The target is the bacterial ribosomal silencing factor RsfS.

Target sequence: MFLNENSLVIAKIAAAAAEDKKAKDTVILNLSKLTLIADYFVITSGDSEPQLKAISNFIMRKLKENKIRLLHYEGKPETGWILLDYGNVIVHIFSKEKRDFYDLEYIWQEAKKIRLLKRKKILKEGKQ

Starting antibody Fv, numbered sequentially along each chain: VH: EVTLKESGPALVKPTQTLTLTCTFSGFSLGFGGLELGWIRQPPGKALEWLANIFYGIAKHYNPSLKNRLTISKDTSKNQVVLTMTNMDPVDTATYYCARESVTGINVWGQGTMVTVSS VL: DIQMTQSPSSLSASVGDRVTITCLASEDISKDLAWYQQKPGKAPKLLIYAAKSLESGVPSRFSGSGSGTDYTLTISSLQPEDFATYYCQQSYRLPLTFGGGTKVEIK

Co-folded model of the target and the binder:
Amino acid sequence: MFLNENSLVIAKIAAAAAEDKKAKDTVILNLSKLTLIADYFVITSGDSEPQLKAISNFIMRKLKENKIRLLHYEGKPETGWILLDYGNVIVHIFSKEKRDFYDLEYIWQEAKKIRLLKRKKILKEGKQ
Amino acid sequence: EVTLKESGPALVKPTQTLTLTCTFSGFSLGFGGLELGWIRQPPGKALEWLANIFYGIAKHYNPSLKNRLTISKDTSKNQVVLTMTNMDPVDTATYYCARESVTGINVWGQGTMVTVSS
Amino acid sequence: DIQMTQSPSSLSASVGDRVTITCLASEDISKDLAWYQQKPGKAPKLLIYAAKSLESGVPSRFSGSGSGTDYTLTISSLQPEDFATYYCQQSYRLPLTFGGGTKVEIK
Repeated sequence: MFLNENSLVIAKIAAAAAEDKKAKDTVILNLSKLTLIADYFVITSGDSEPQLKAISNFIMRKLKENKIRLLHYEGKPETGWILLDYGNVIVHIFSKEKRDFYDLEYIWQEAKKIRLLKRKKILKEGKQ
Repeated sequence: EVTLKESGPALVKPTQTLTLTCTFSGFSLGFGGLELGWIRQPPGKALEWLANIFYGIAKHYNPSLKNRLTISKDTSKNQVVLTMTNMDPVDTATYYCARESVTGINVWGQGTMVTVSS
Repeated sequence: DIQMTQSPSSLSASVGDRVTITCLASEDISKDLAWYQQKPGKAPKLLIYAAKSLESGVPSRFSGSGSGTDYTLTISSLQPEDFATYYCQQSYRLPLTFGGGTKVEIK
């Protein structure tokens, strides 16, 4: 329970950071009852290579500020898929085309989705 | 460092089932979106993609060979296994295990030659 | 399936020459194209991904360009070690498909 609550906080920070950079269709998938790969996926998308880079950089910055270490980085903005591995939380940043191609939401369609709509911009206001 | 090694050369007779094993190191299946696949190349001919196992669980097959191919993983042994049923002399080729990354197929095994002859 | 048509199937060139290889996709693949080099008896080696991005460790004399259905690999100054067969490959839709290859021979 403690690890799942900590992992959910990490996922929510990542999702809020993505929204702050105008990412589209951000979802959190709860995988903790389905697989050992991770507890949560954060899946989001951007419209351009510069935006994918901005989303990934800002997520990494916000998690680093919360003392959460990046374990692994995969992909590049020009491929349309960036993956940030935080252990029990994996962040997927896609172009629209690559999001449709890999279709992680269909693969994990049994996962419960967590939305962050009411918590948008929370990380902007935390700049104090 | 990422490495891939196919099981050794095989000689099979027509109609037999081929089993190939890819042993990998330097990464775990399912982490980082990294997938393993199989690609073959008949002597002097172009490369043909056969199958992959995506994100450790999603399996994809070349539709032209779909009914003949099965891909599976053994995470405890860092292995991916390909079986191909009803082998024919036209299936004679070098078979490669390969890592399919978002930047392309960036790691290849050395390949294993499979000869199908009566 | 997306068909990939490479041209030429073979070419001969001298060291120092500029070499151009083309790849046509049967439909728009949105720059989701890679180039590979294969030497005799060896596995292919990734050179270019996303149509124009160099893989780490690949010499800068290799470059890629193109969009839509038309893609090009260029070697700006051919070297003796560039004798090989080159393949394009699309990753836009499964099954992954390769071009027929272009054999580059040094005169």

Every structure and binding outcome here is a computed prediction, not a measurement.

## Heavy-chain G32E+F54V+T103N

The first mutant combined three heavy-chain mutations. Phe54, in CDR-H2, sat against the target's Trp81, Tyr102, Leu104 and Ile107, while Gly32 in CDR-H1 and Thr103 in CDR-H3 only brushed the target. Within the binding region, G32E+F54V+T103N was predicted to disfavor binding, so the starting design remained the parent.

The mutant could not be placed reliably on the target. Valine may have been too short for the hydrophobic patch, but its effect could not be separated from those of the other mutations.

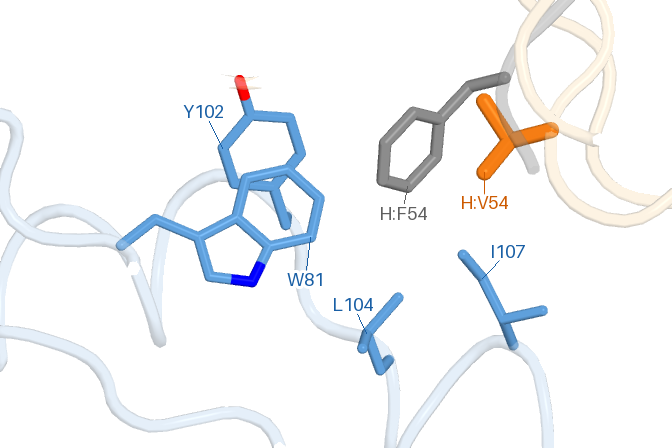
Heavy-chain F54V, with the old side chain in gray, the new one in orange, and target Trp81, Tyr102, Leu104 and Ile107 in blue. Dashes in these pictures mark polar contacts in a single prediction; the discussion ignores those that don't recur across predictions.

## Heavy-chain E35I

Heavy-chain Glu35, in CDR-H1, had no consistent contact with the target. For the E35I mutant, predicted binding improved, and it became the parent.

Ile35 settled against target Trp81 and Tyr102, although heavy-chain Tyr55 lost its hydrogen bond to target His92. A nonpolar side chain probably suited these aromatic neighbors better than a carboxylate, which is costly to remove from water.

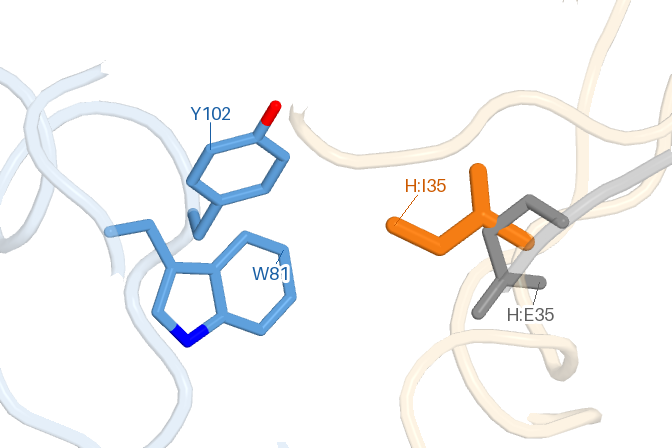
Heavy-chain E35I beside target Trp81 and Tyr102.

## Heavy-chain V102P

In CDR-H3, heavy-chain Val102 rested on target Glu74, Gly75 and Trp81. Grafting V102P onto the parent greatly improved its modeled grip, and the mutation was carried forward.

Pro102 kept those contacts and added a hydrogen bond from its backbone to target Thr79, while heavy-chain Thr103 came to rest on target Gly75. Proline restricts the backbone, so it may have held the loop in a shape that matched this surface.

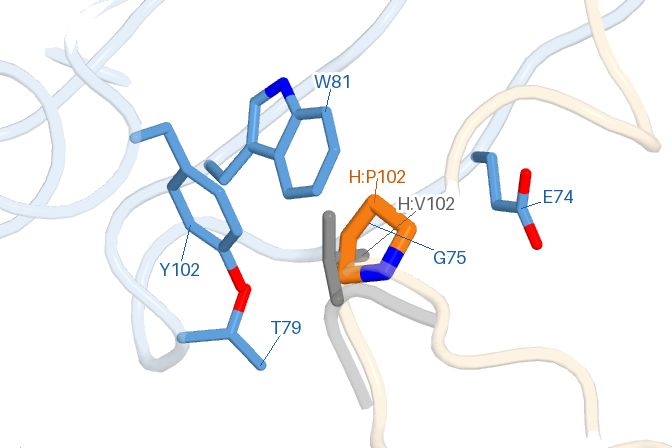
Heavy-chain V102P with target Glu74, Gly75, Thr79 and Trp81.

## Heavy-chain F31Y

Heavy-chain Phe31, in CDR-H1, lay against target His72 and Glu74. F31Y, which added a hydroxyl to the ring, had a roughly neutral influence on predicted binding, and the parent was retained.

Tyr31 still touched target His72 but met Asp85 in place of Glu74, apparently an even trade.

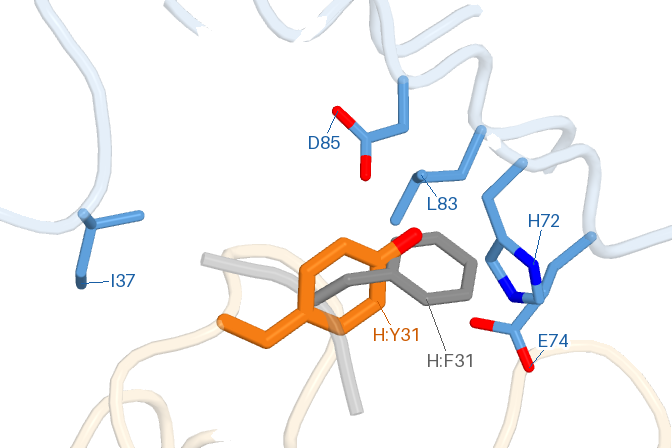
Heavy-chain F31Y near target His72, Glu74 and Asp85.

## Light-chain Y49L

Light-chain Tyr49, a framework residue, leaned on target Lys76 and Thr79. For the Y49L mutant, binding was expected to deteriorate, and the mutation was dropped.

Leu49 held on to target Thr79 but no longer reached Lys76. Light-chain Ala50 and Ser53 gained contacts, including a hydrogen bond from Ser53 to that lysine, but these seemingly did not replace the broad face of an aromatic ring.

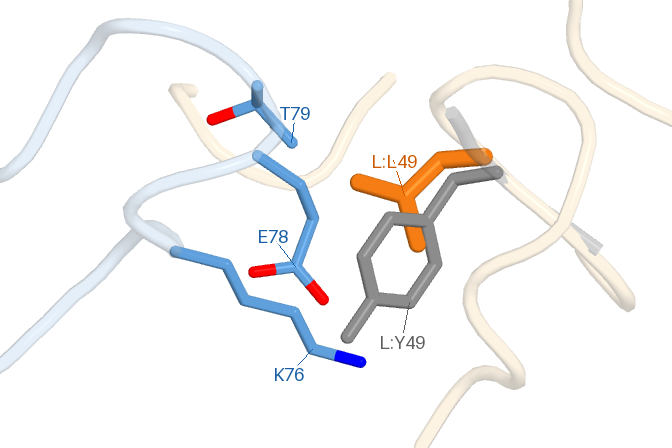
Light-chain Y49L with target Lys76, Glu78 and Thr79.

## Heavy-chain T103Y

Heavy-chain Thr103, next to the CDR-H3 proline, touched target Gly75. Adding T103Y to the parent loosened its predicted grip, so threonine stayed.

Tyr103 contacted target Glu74, Gly75 and Thr79 and hydrogen-bonded to the Gly75 backbone. However, heavy-chain Pro102 lost its contact with target Glu74 and its hydrogen bond to Thr79, and light-chain Tyr49 came away from target Lys76. The bulky ring probably made its own contacts at the expense of more useful ones nearby.

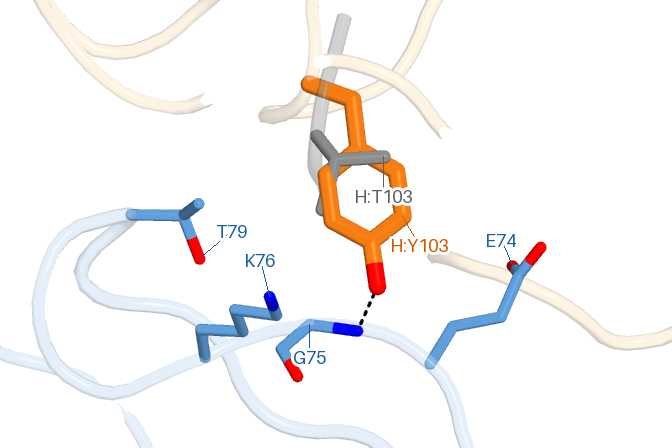
Heavy-chain T103Y among target Glu74, Gly75, Lys76 and Thr79.

## Heavy-chain G30P+S101K+P102L

Heavy-chain Gly30 grazed target Ile37 and Ile90, and heavy-chain Ser101 grazed target Glu74 and Trp81. The adjacent Pro102 lay across target Glu74, Gly75 and Trp81 and hydrogen-bonded to Thr79. Together, G30P+S101K+P102L strongly disfavored modeled binding, and the parent stood.

Pro30 met target Ile37, while Lys101 made only glancing contact with target Glu74 despite their opposite charges. Leu102 preserved proline's packing partners but not its backbone hydrogen bond. Losing the proline's hold on the loop is a plausible cause, though no mutation here was tested alone.

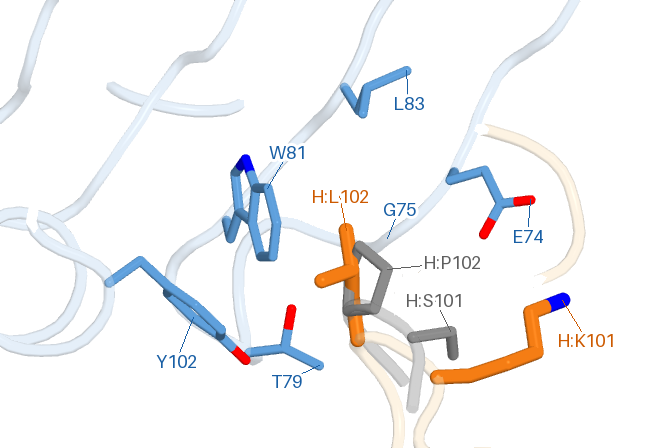
Heavy-chain S101K+P102L with target Glu74, Gly75, Thr79 and Trp81.

## Heavy-chain F54L

In this parent, heavy-chain Phe54 contacted target Tyr102 and Ile107. For the F54L mutant, computed binding improved, making it the new parent.

Leu54 retained only the contact with target Ile107, so the contacts did not explain the gain. Perhaps a flexible hydrophobic side chain fitted more comfortably than a rigid ring. Leucine also reaches farther than the valine in the first mutant.

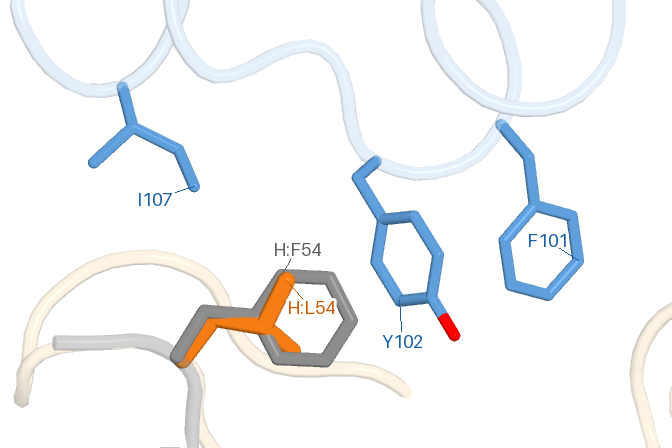
Heavy-chain F54L beside target Phe101, Tyr102 and Ile107.

## Heavy-chain A58L

Heavy-chain Ala58, in CDR-H2, also touched Ile107, which lies on a target helix. Grafting A58L onto the parent weakened its predicted hold, and alanine was kept.

Leu58 reached target Tyr106 as well as Ile107, so lost contact was not the explanation. The larger side chain may have crowded a spot where a methyl group was enough.

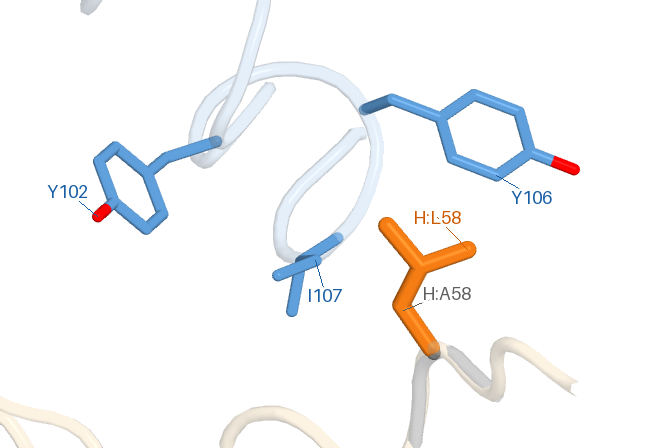
Heavy-chain A58L with target Tyr102, Tyr106 and Ile107.

## Heavy-chain I57N

Next door, heavy-chain Ile57 nestled against target Ile107 and Trp108. I57N in this loop was predicted to disfavor binding heavily and was not carried forward.

Modeling gave no dependable bound arrangement. Asparagine is close to isoleucine in size but polar, so it probably removed hydrophobic packing and left an amide with few good partners.

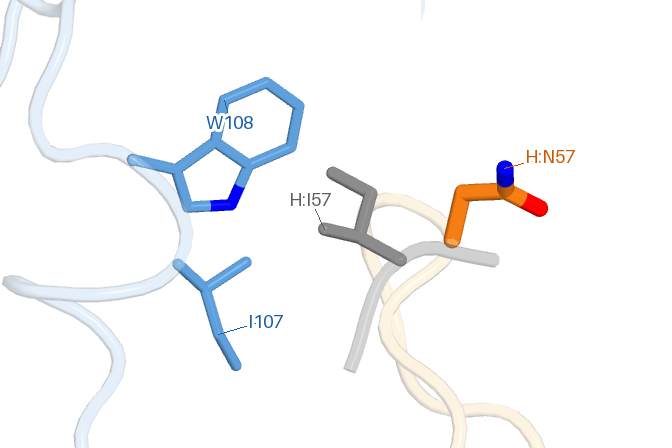
Heavy-chain I57N next to target Ile107 and Trp108.

## Heavy-chain R99Y

Heavy-chain Arg99, in CDR-H3, formed a salt bridge with target Glu74. For the R99Y mutant, predicted binding deteriorated, leaving the parent unchanged.

Tyr99 touched the same glutamate and hydrogen-bonded to it. A neutral hydroxyl was probably a poorer partner for the negative charge than arginine had been.

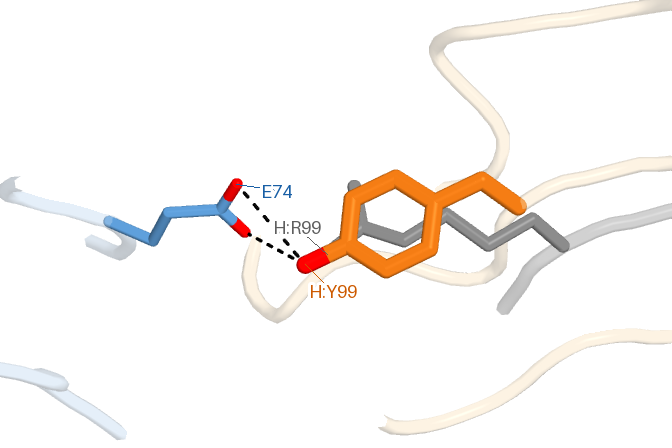
Heavy-chain R99Y with target Glu74.

## Heavy-chain G30S+I35E+P102V

This mutant put serine at heavy-chain Gly30, which skimmed target Ile37 and Ile90, and restored two starting residues. Heavy-chain Ile35 had been touching target Trp81 and Tyr102, and heavy-chain Pro102 had engaged target Glu74, Gly75, Thr79 and Trp81. Placing G30S+I35E+P102V on the parent greatly loosened its modeled grip, and the mutant was set aside.

No trustworthy model of the complex emerged. The result agreed with the earlier single mutants favoring isoleucine and proline, although serine's share was unknown.

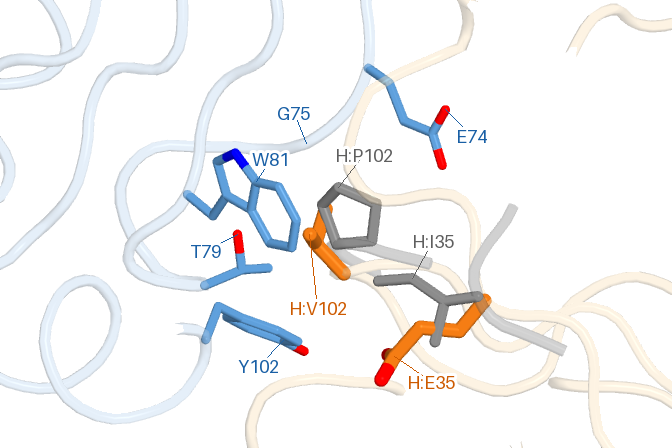
Heavy-chain I35E+P102V with target Glu74, Gly75, Thr79, Trp81 and Tyr102.

## Heavy-chain F31Q

Heavy-chain Phe31 now lay against target His72, Leu83 and Asp85. F31Q had an essentially neutral influence on computed binding, and the parent kept phenylalanine.

Gln31 touched target Ile37 instead. Since tyrosine had also made little difference, this position seemed able to accommodate varied side chains by switching partners.

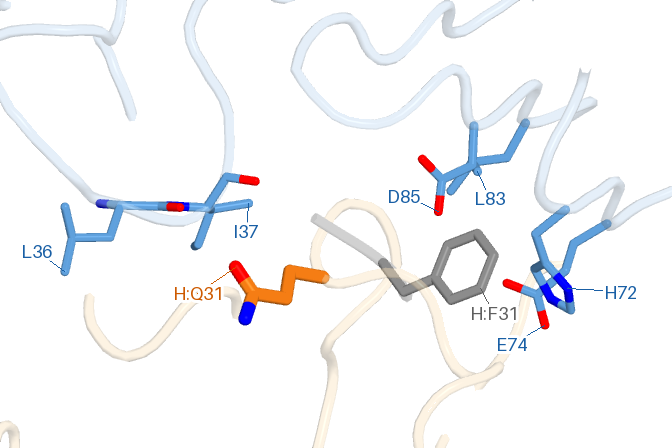
Heavy-chain F31Q near target Ile37, His72, Leu83 and Asp85.

## Heavy-chain L29W+F31I with light-chain Y92R

In CDR-H1, heavy-chain Leu29 only brushed target Ile37, while heavy-chain Phe31 contacted target His72, Leu83 and Asp85. Light-chain Tyr92, in CDR-L3, grazed target Phe101. For the L29W+F31I+Y92R mutant, binding was predicted to improve, and all three mutations were kept.

Trp29 lay against target His72 and hydrogen-bonded to it, and Ile31 met target His72, Leu83 and Ile90. Light-chain Arg92 merely skimmed target Glu97 and Phe101. Heavy-chain Leu34 gained contacts with target Trp81 and Leu83, as did heavy-chain Leu54 with target Leu104. A closer fit of CDR-H1 to the target's strands may explain the gain, but no single mutation could be credited.

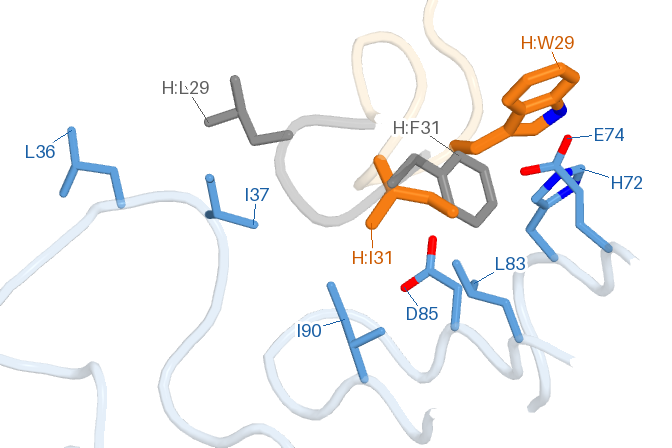
Heavy-chain L29W+F31I with target Ile37, His72, Leu83 and Ile90.

## The resulting design

The overall best design carried heavy-chain L29W+F31I+E35I+F54L+V102P and light-chain Y92R, and it ranked far above the start in predicted binding.

Final sequence: VH: EVTLKESGPALVKPTQTLTLTCTFSGFSWGIGGLILGWIRQPPGKALEWLANILYGIAKHYNPSLKNRLTISKDTSKNQVVLTMTNMDPVDTATYYCARESPTGINVWGQGTMVTVSS VL: DIQMTQSPSSLSASVGDRVTITCLASEDISKDLAWYQQKPGKAPKLLIYAAKSLESGVPSRFSGSGSGTDYTLTISSLQPEDFATYYCQQSRRLPLTFGGGTKVEIK

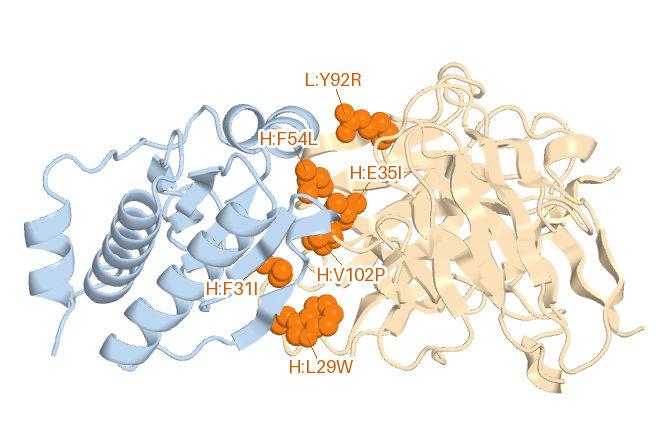
The final complex, with the target in pale blue, the antibody in pale orange, and side chains that differ from the start as orange spheres.

## What RsfS wants from a binder

The predictions favored a largely hydrophobic heavy-chain surface. Ile35 covered target Trp81 and Tyr102, while heavy-chain Leu54, Ile57 and a small Ala58 gathered around target Ile107. In CDR-H3, they favored Pro102 with its backbone hydrogen bond to target Thr79, a compact heavy-chain Thr103, and the positive charge of heavy-chain Arg99 facing target Glu74. At light-chain position 49, tyrosine was preferred to leucine against target Lys76 and Thr79.

Heavy-chain position 31 was tolerant, and heavy-chain Trp29 was supported only in combination. Heavy-chain Tyr55 also contacted a patch including target Phe41 and His92, light-chain Asp32 formed a salt bridge with target Lys98, and light-chain Leu94 touched target Phe101, though none of these was varied.

On the heavy chain, the predictions argued against glutamate at 35, a polar amide at 57, losing the charge at 99, replacing the proline at 102, and extra bulk at 58 or 103, even when the larger side chain touched more of the target.